Computational notebook: a 65-residue minibinder against YtzH-like protein

The target is YtzH-like protein from Caldibacillus debilis; the chain used may be one domain of it.

Target sequence: MPLDHIHQMQLLKDLLEDHYSDAAGTVAEYEQIERTVKSLLADGSIDESFKAVLMDVYEYGQKGKNTNRPESHIQNHRERLAEWIGLLGQISE

Starting binder sequence: MSFWDRVFIKQRELRKKYKKNKSKREKLDAIYKRIDIRIKIIEETGSEEIEEELLELLDEELEKD

Structure prediction before any mutation:
């Protein structure tokens, strides 16, 4: 696996962990999530089932960036955040 | 090690540095904005000069107290 994939997945995991643990996020943090997902999706070697997960994470970032209720956005995604964090940890270790 | 590997590794180190401080979020947010602008330029132009600037920015932020 290319080194770019591992570090991108680890960064994405870190960003999601911050949202999960802090129950707070900023526009710039959502933009970093979106950028990292776009970078991963641009790589043609990503497994198709993982691409579907990445697309969901991208949507999370997009909606979080544009929401009027940022605390509710994270709380509504707590189970999904935990799932995403777990998957990223398994793949990037 | 690729340029992008170096960027992502440094971003993770930077997050770890500021994670210990409760006021870290605002400071990280400002740094993330500066990173994102340079990444957009690099993706559009492939400029090695802006790549060097991004790595220097990350190193400077990592060296701050």
């Amino acid at each position: 696996m290319p080194l770019d994939h591992i570090h991108q997945m680890q960064l994405l995991k870190d960003l999601l962990e911050d949202h999960y643990s802090d129950a707070a996020g900023t526009v710039a943090e959502y933009e970093q999530i979106e950028r990292t997902v776009k970078s991963l999706l641009a790589d043609g070697s990503i497994d198709e089932s993982f691409k579907a997960v990445l697309m969901d994470v991208y949507e999370y970032g997009q909606k979080g960036k544009n929401t009027n209720r940022p605390e509710s956005h994270i709380q509504n995604h707590r189970e999904r955040l935990a799932e995403w964090i777990g998957l990223l940890g398994q793949i990037s270790e | 090690m690729s340029f992008w590997d170096r960027v992502f590794i440094k971003q993770r180190e930077l997050r770890k540095k500021y994670k210990k401080n409760k006021s870290k979020r605002e400071k990280l947010d400002a740094i993330y904005k500066r990173i994102d602008i340079r990444i957009k330029i690099i993706e559009e132009t492939g400029s090695e000069e802006i790549e060097e600037e991004l790595l220097e920015l990350l190193d400077e932020e990592l060296e701050k107290d």

Every structure and every effect on binding described here is the output of a prediction model, and none has been measured in a laboratory.

The first variant is Asp5Asn + Arg25Met, with position 5 on the binder's first helix and position 25 on its second. The working design has no dependable predicted placement on the target, so what the old side chains touch is unknown. The pair ranks level with it, and the working design stays. Both substitutions remove a charge, but the variant is not placed reliably either, so the contacts give no reason.

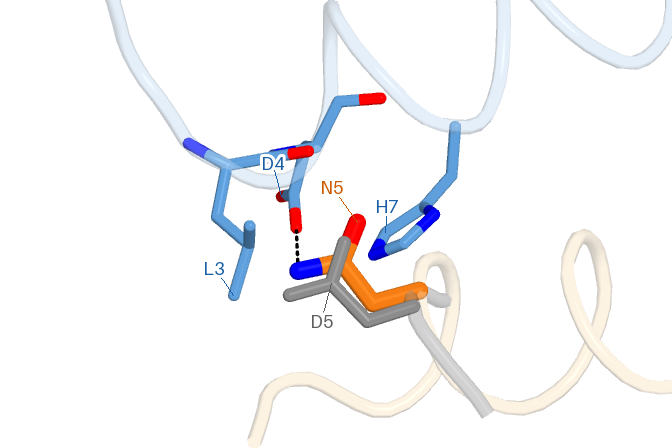
Close-up of Asp5Asn near target Leu3, Asp4 and His7, with the old side chain gray, the new one orange and the target's residues blue. In every panel, a dashed line is a polar contact in that particular model; some don't hold up in repeat predictions, and the text doesn't count them.

Arg25Lys + Tyr32Arg changes two positions on the binder's second helix, again from side chains without known partners. No real change in affinity is expected, and the working design is kept. Arg25Lys preserves a positive charge while Tyr32Arg trades an aromatic ring for one. With no reliable pose, neither effect can be read separately.

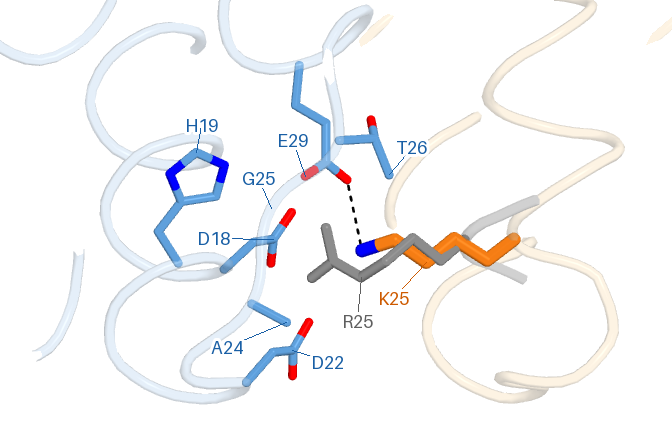
Close-up of Arg25Lys with target Asp18, His19, Asp22, Ala24, Gly25, Thr26 and Glu29.

Asp5Trp + Tyr32His puts a large aromatic side chain in place of an acid on helix 1 and a smaller, more polar ring in place of tyrosine on helix 2. The old contacts are still undefined. This variant ranks lower and is set aside. The new contacts are equally unclear, so the loss cannot be assigned to either substitution.

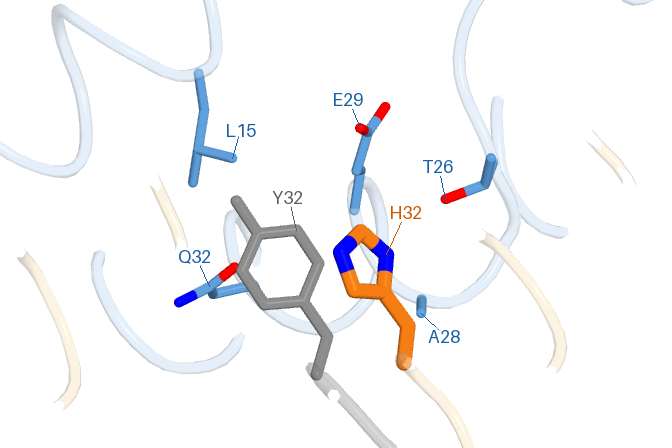
Close-up of Tyr32His with target Leu15, Thr26, Ala28, Glu29 and Gln32.

Lys19Arg + Ser23Ala falls in the loop joining the first two helices, where the working design's contacts are also unknown. The variant is computed to be neither favorable nor unfavorable, and nothing is carried forward. Lys19Arg keeps the positive charge and Ser23Ala removes a small polar group; both are modest changes, which may be why little moves.

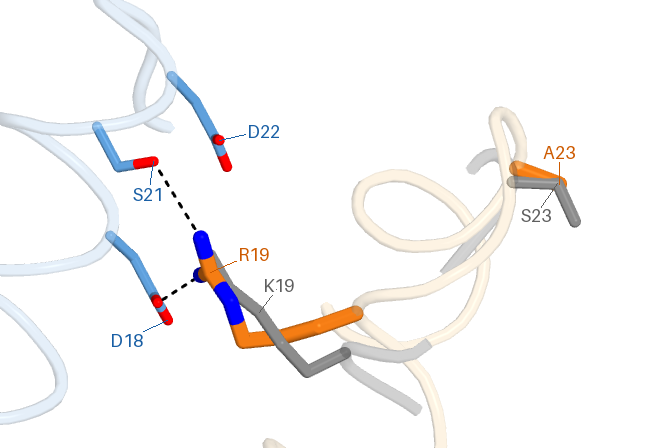
Close-up of Lys19Arg and Ser23Ala with target Asp18, Ser21 and Asp22.

Arg12Asp + Lys19His reverses a charge on helix 1 and weakens one in the loop. Neither original residue has an established partner. The pair is expected to reduce affinity, and the working design stands. Less positive charge facing an acidic stretch of the target could be a cost, though this is only an inference without a dependable interface.

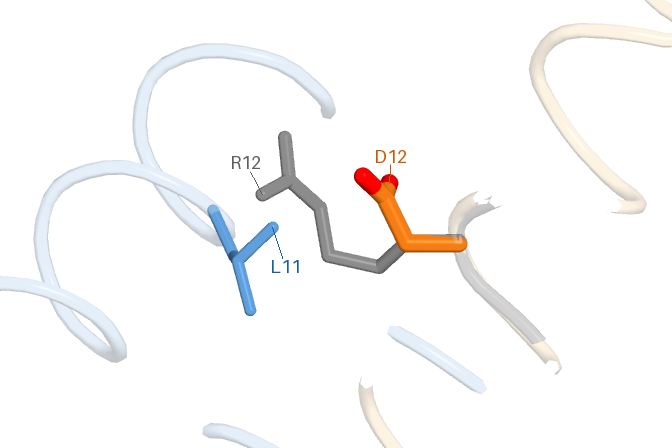
Close-up of Arg12Asp beside target Leu11, with the old binder laid onto the new pose.

Asp5Lys + Tyr32Arg adds positive charge on both helices, replacing an acid and an aromatic ring whose contacts are unresolved. It ranks about equal to the working design, which is retained. The model still offers no firm contacts, so the added charge has no visible benefit or penalty.

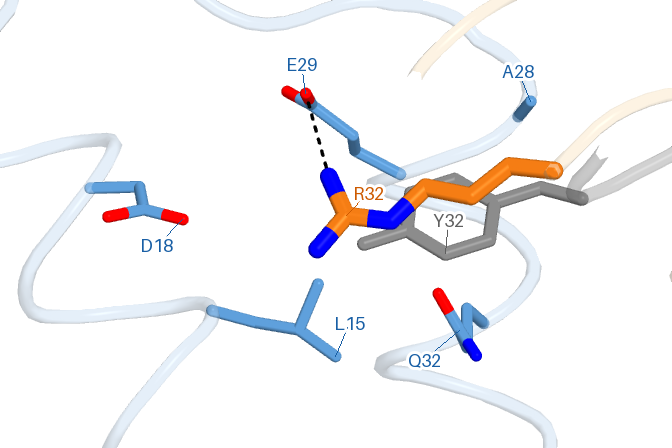
Close-up of Tyr32Arg with target Leu15, Asp18, Ala28, Glu29 and Gln32.

Phe8Gln + Tyr32Met removes an aromatic side chain from each of the first two helices, one for a polar amide and one for a flexible hydrophobic chain. What the rings touch beforehand is not known. The variant is computed to be unfavorable and is dropped. Losing aromatic surface may contribute, but the two positions cannot be separated.

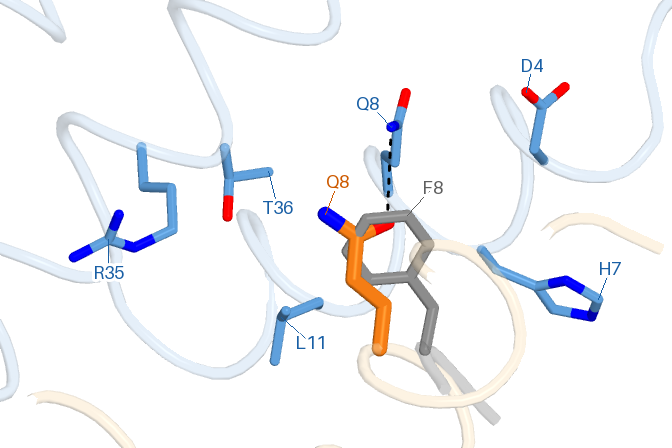
Close-up of Phe8Gln with target Asp4, His7, Gln8, Leu11, Arg35 and Thr36.

Val7Leu + Lys19Arg lengthens a hydrophobic side chain on helix 1 and exchanges one positive loop residue for another. The old partners are undefined. This variant ranks higher and becomes the working design, now with a dependable predicted interface. Arg19 lies against target Asp18 and forms salt bridges with Asp18 and Asp22, while Leu7 makes only marginal contact with target Arg35. Opposite charges in the loop plausibly help, but the gain belongs to the pair.

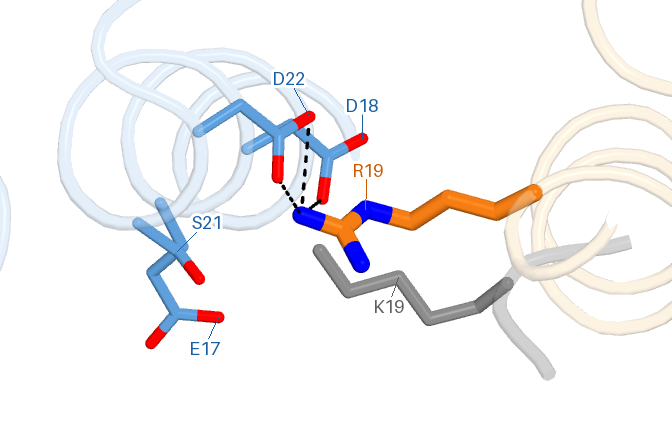
Close-up of Lys19Arg with target Glu17, Asp18, Ser21 and Asp22.

Tyr18Arg + Lys40Glu follows, on helices 1 and 2. In the working design, neither Tyr18 nor Lys40 has a steady target contact. The variant is computed to be strongly unfavorable, and both substitutions are discarded. The reliable interface disappears. Because neither original side chain holds the target directly, the contacts do not explain so large a loss.

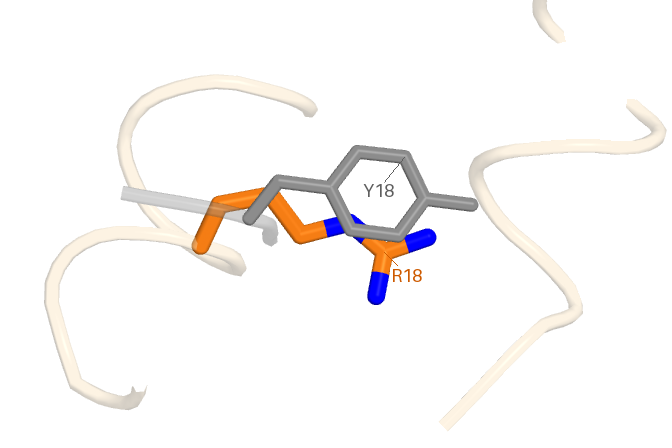
Close-up of Tyr18Arg, where no target residue is close enough to be drawn.

Ile9Met + Asp29His alters a hydrophobic residue on helix 1 that packs against target His7, and an acid on helix 2 that hydrogen-bonds to Thr26 and touches Ala28 but sits near the like-charged Glu29. The predicted affinity is essentially unchanged, so the working design remains. Met9 still packs against His7; His29 keeps the Thr26 bond and adds one to Glu29. Similar contacts before and after fit the level result.

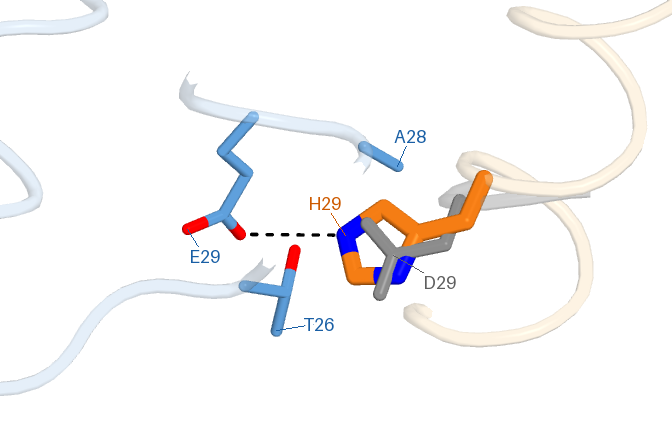
Close-up of Asp29His with target Thr26, Ala28 and Glu29.

Asp29Arg + Tyr32Leu changes the same Asp29 along with Tyr32, which packs on target Ala28, Glu29 and Gln32 and hydrogen-bonds to Gln32 through its backbone. The variant ranks lower and is not kept. No trustworthy new contacts appear. Arginine should suit nearby Glu29 by charge, so charge alone does not account for the result; loss of the tyrosine ring may matter.

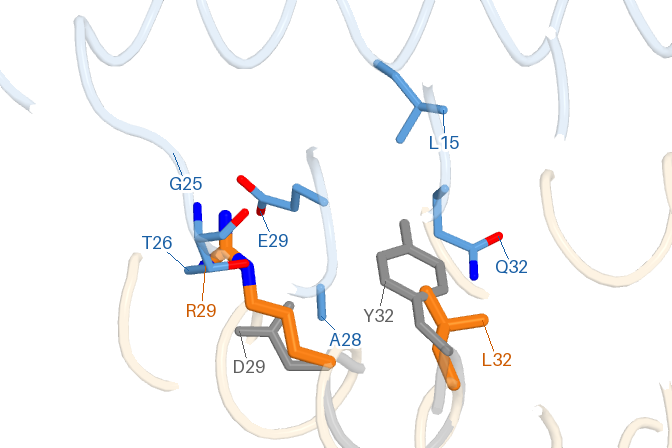
Close-up of Asp29Arg and Tyr32Leu, laid onto the earlier design's pose, with target Leu15, Gly25, Thr26, Ala28, Glu29 and Gln32.

Arg12Met + Arg25His replaces two positive residues. Arg12 hydrogen-bonds to target Gln10, packs on Gln10 and Leu11, and pairs with Asp14; Arg25 forms salt bridges with Asp22 and Glu29. The outcome is a near tie, and the working design carries on. Met12 packs on Gln10, Leu11 and Asp14, while His25 hydrogen-bonds to Asp22 and Glu29. Elsewhere, Arg19 and Lys24 gain salt bridges with Asp14 and Asp18 respectively, which may offset the lost charge pairs.

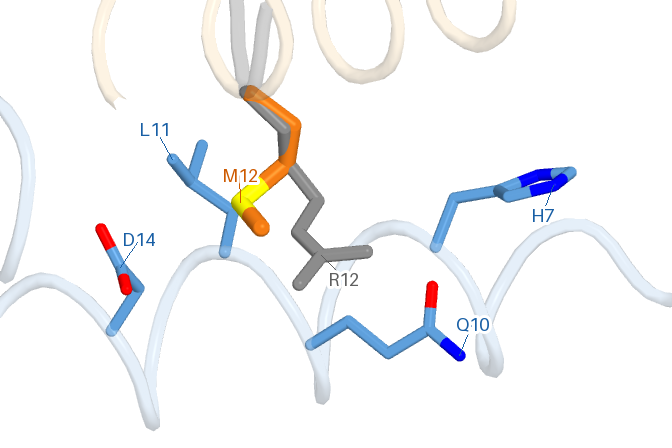
Close-up of Arg12Met with target His7, Gln10, Leu11 and Asp14.

Arg12Glu + Asp36Glu reverses the charge at that same helix 1 position and lengthens an acid on helix 2. Asp36 hydrogen-bonds to target Gln32 and pairs with Arg35, though it also lies near like-charged Glu31. The variant is expected to reduce affinity and goes no further. Its contacts are no longer defined. Glu12 would face Asp14 with the same charge, a likely problem, but Asp36Glu may also contribute.

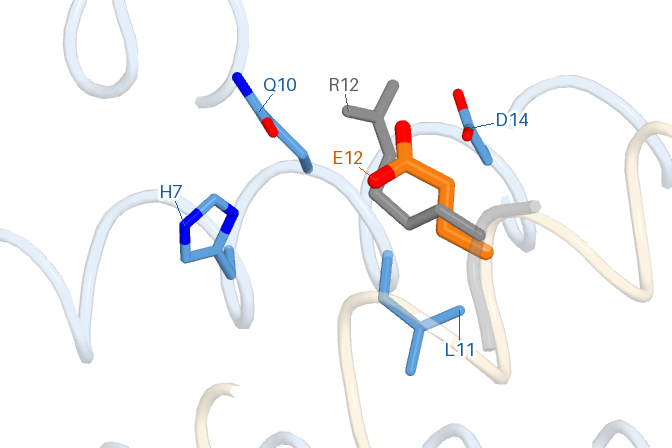
Close-up of Arg12Glu with target His7, Gln10, Leu11 and Asp14.

Phe8Ser + Glu13Leu makes one helix 1 residue small and polar and another hydrophobic. Phe8 packs on target His7, Gln8 and Leu11; Glu13 has no steady target contact. The pair ranks far higher and becomes the working design. Ser8 keeps all three neighbors, while Leu13 gains none. Asp5 now hydrogen-bonds to Gln8, and Glu43 forms a salt bridge with Lys38. A smaller residue at position 8 may allow a better fit, but the contribution of Leu13 is unresolved.

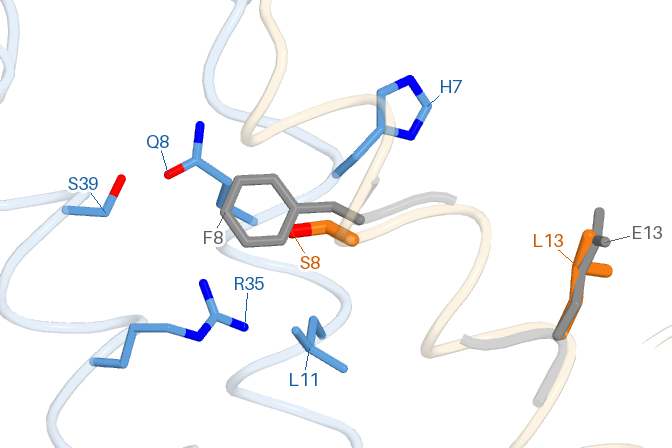
Close-up of Phe8Ser and Glu13Leu with target His7, Gln8, Leu11, Arg35 and Ser39.

Ser8Phe + Glu43Lys restores the bulky ring at position 8 and reverses the charge of Glu43, the helix 2 residue paired with target Lys38. It is computed to be far less favorable, so Ser8 and Glu43 stay. The interface is no longer reliably defined. Lys43 would meet Lys38 with like charge, and phenylalanine's return may add to the loss; the pair cannot tell them apart.

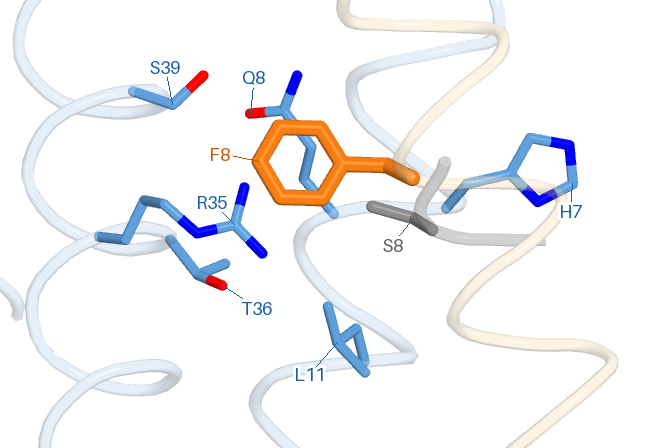
Close-up of Ser8Phe with target His7, Gln8, Leu11, Arg35, Thr36 and Ser39.

Asp5Lys + Arg19Asn changes an acid that hydrogen-bonds to target Gln8 despite lying near Asp4, and a loop arginine that no longer has a steady contact. A large drop in affinity is expected, and the working design is unchanged. No dependable contacts replace the old ones. Lysine should ease the repulsion from Asp4, so simple charge matching does not explain the drop; losing the bond to Gln8 may be part of it.

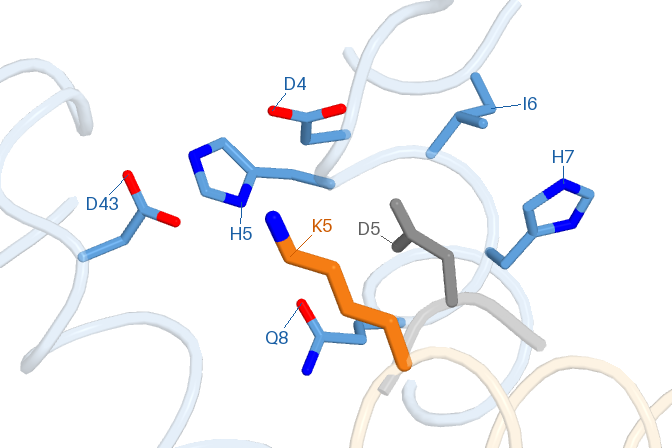
Close-up of Asp5Lys with target Asp4, His5, Ile6, His7, Gln8 and Asp43.

Leu7Val + Arg12Glu shortens the side chain that just reaches target Arg35 and again reverses Arg12, with its links to Gln10, Leu11 and Asp14. The variant ranks far lower and is rejected. The confident interface is lost. Glutamate near Asp14 is again a plausible cause, while the shorter residue 7 may also contribute.

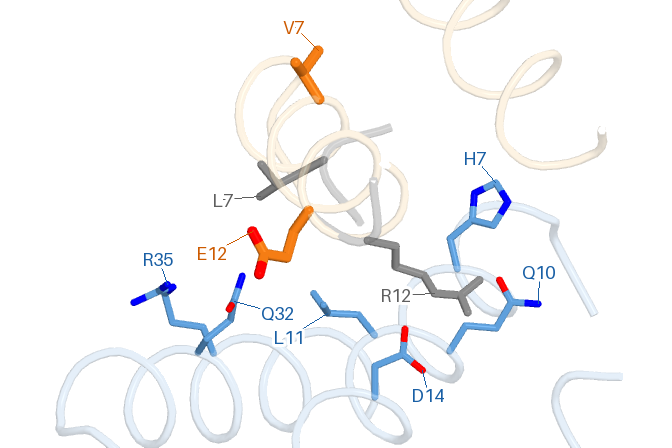
Close-up of Arg12Glu and Leu7Val with target His7, Gln10, Leu11, Asp14, Gln32 and Arg35.

Arg19Gln + Glu43Phe removes a loop charge that has no steady partner and replaces the acid paired with Lys38 by an aromatic residue. This variant is computed to be favorable and becomes the working design. Gln19 still lacks a steady contact, whereas Phe43 packs on target Arg35, Lys38 and Ser39. Trp4 also reaches Ser39, and Leu7 now packs on Arg35. The broader packing plausibly outweighs the lost salt bridge.

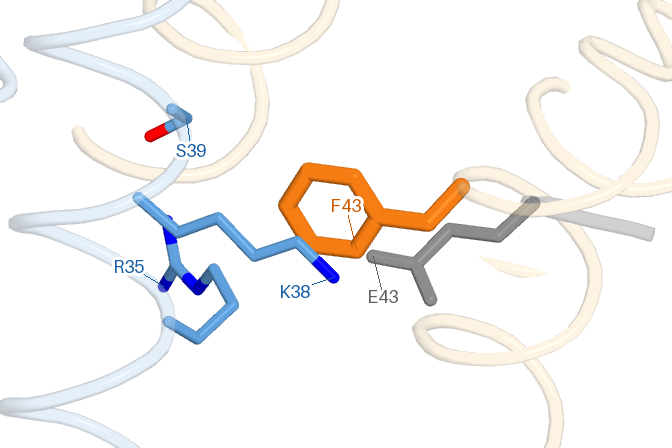
Close-up of Glu43Phe with target Arg35, Lys38 and Ser39.

No further variants follow, and this working design is the best overall. It carries Val7Leu, Phe8Ser, Glu13Leu, Lys19Gln and Glu43Phe relative to the start, ranks far higher than the start, and has a confident predicted interface.

Final binder sequence: MSFWDRLSIKQRLLRKKYQKNKSKREKLDAIYKRIDIRIKIIFETGSEEIEEELLELLDEELEKD

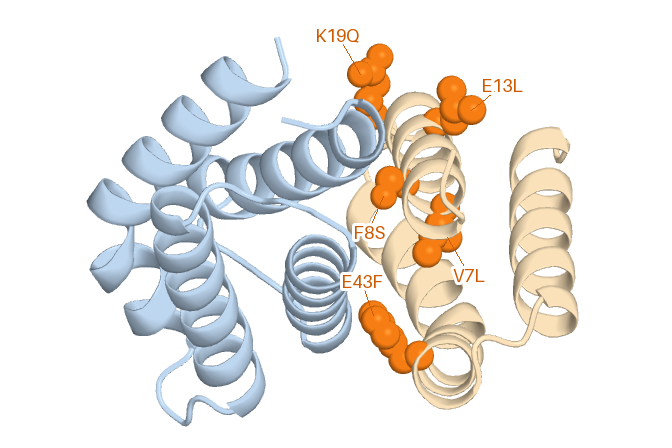
The whole final complex, with the target pale blue, the binder pale orange and the side chains that differ from the start shown as orange spheres.

For this target, the predictions favor a binder whose first two helices share the work. On helix 1, Trp4 and Leu7 pack on target Arg35, and a small Ser8 fits beside His7, Gln8 and Leu11. Ser8 is favored over phenylalanine, though always alongside another change, and the poor glutamine variant warns that polarity alone is not enough. Position 12 suits arginine, which pairs with Asp14; methionine is tolerated in combination, but every variant with an acid there ranks lower. Arg15, Lys24 and Arg25 also meet the target's acids, with position 25 appearing tolerant of substitution.

On helix 2, position 43 favors an aromatic side chain over Arg35, Lys38 and Ser39, and lysine there is best avoided. Tyr32 is a sensible residue to keep beside Ala28, Glu29 and Gln32, although its replacements give mixed results and are never tested alone. Asp5 and Asp29 show that a nearby like charge is not, by itself, a reason to switch to a positive residue. The loop at position 19 needs no particular contact in the final design. Tyr18 and Lys40 are a caution: residues without steady target contacts can still matter, for reasons the interface does not reveal.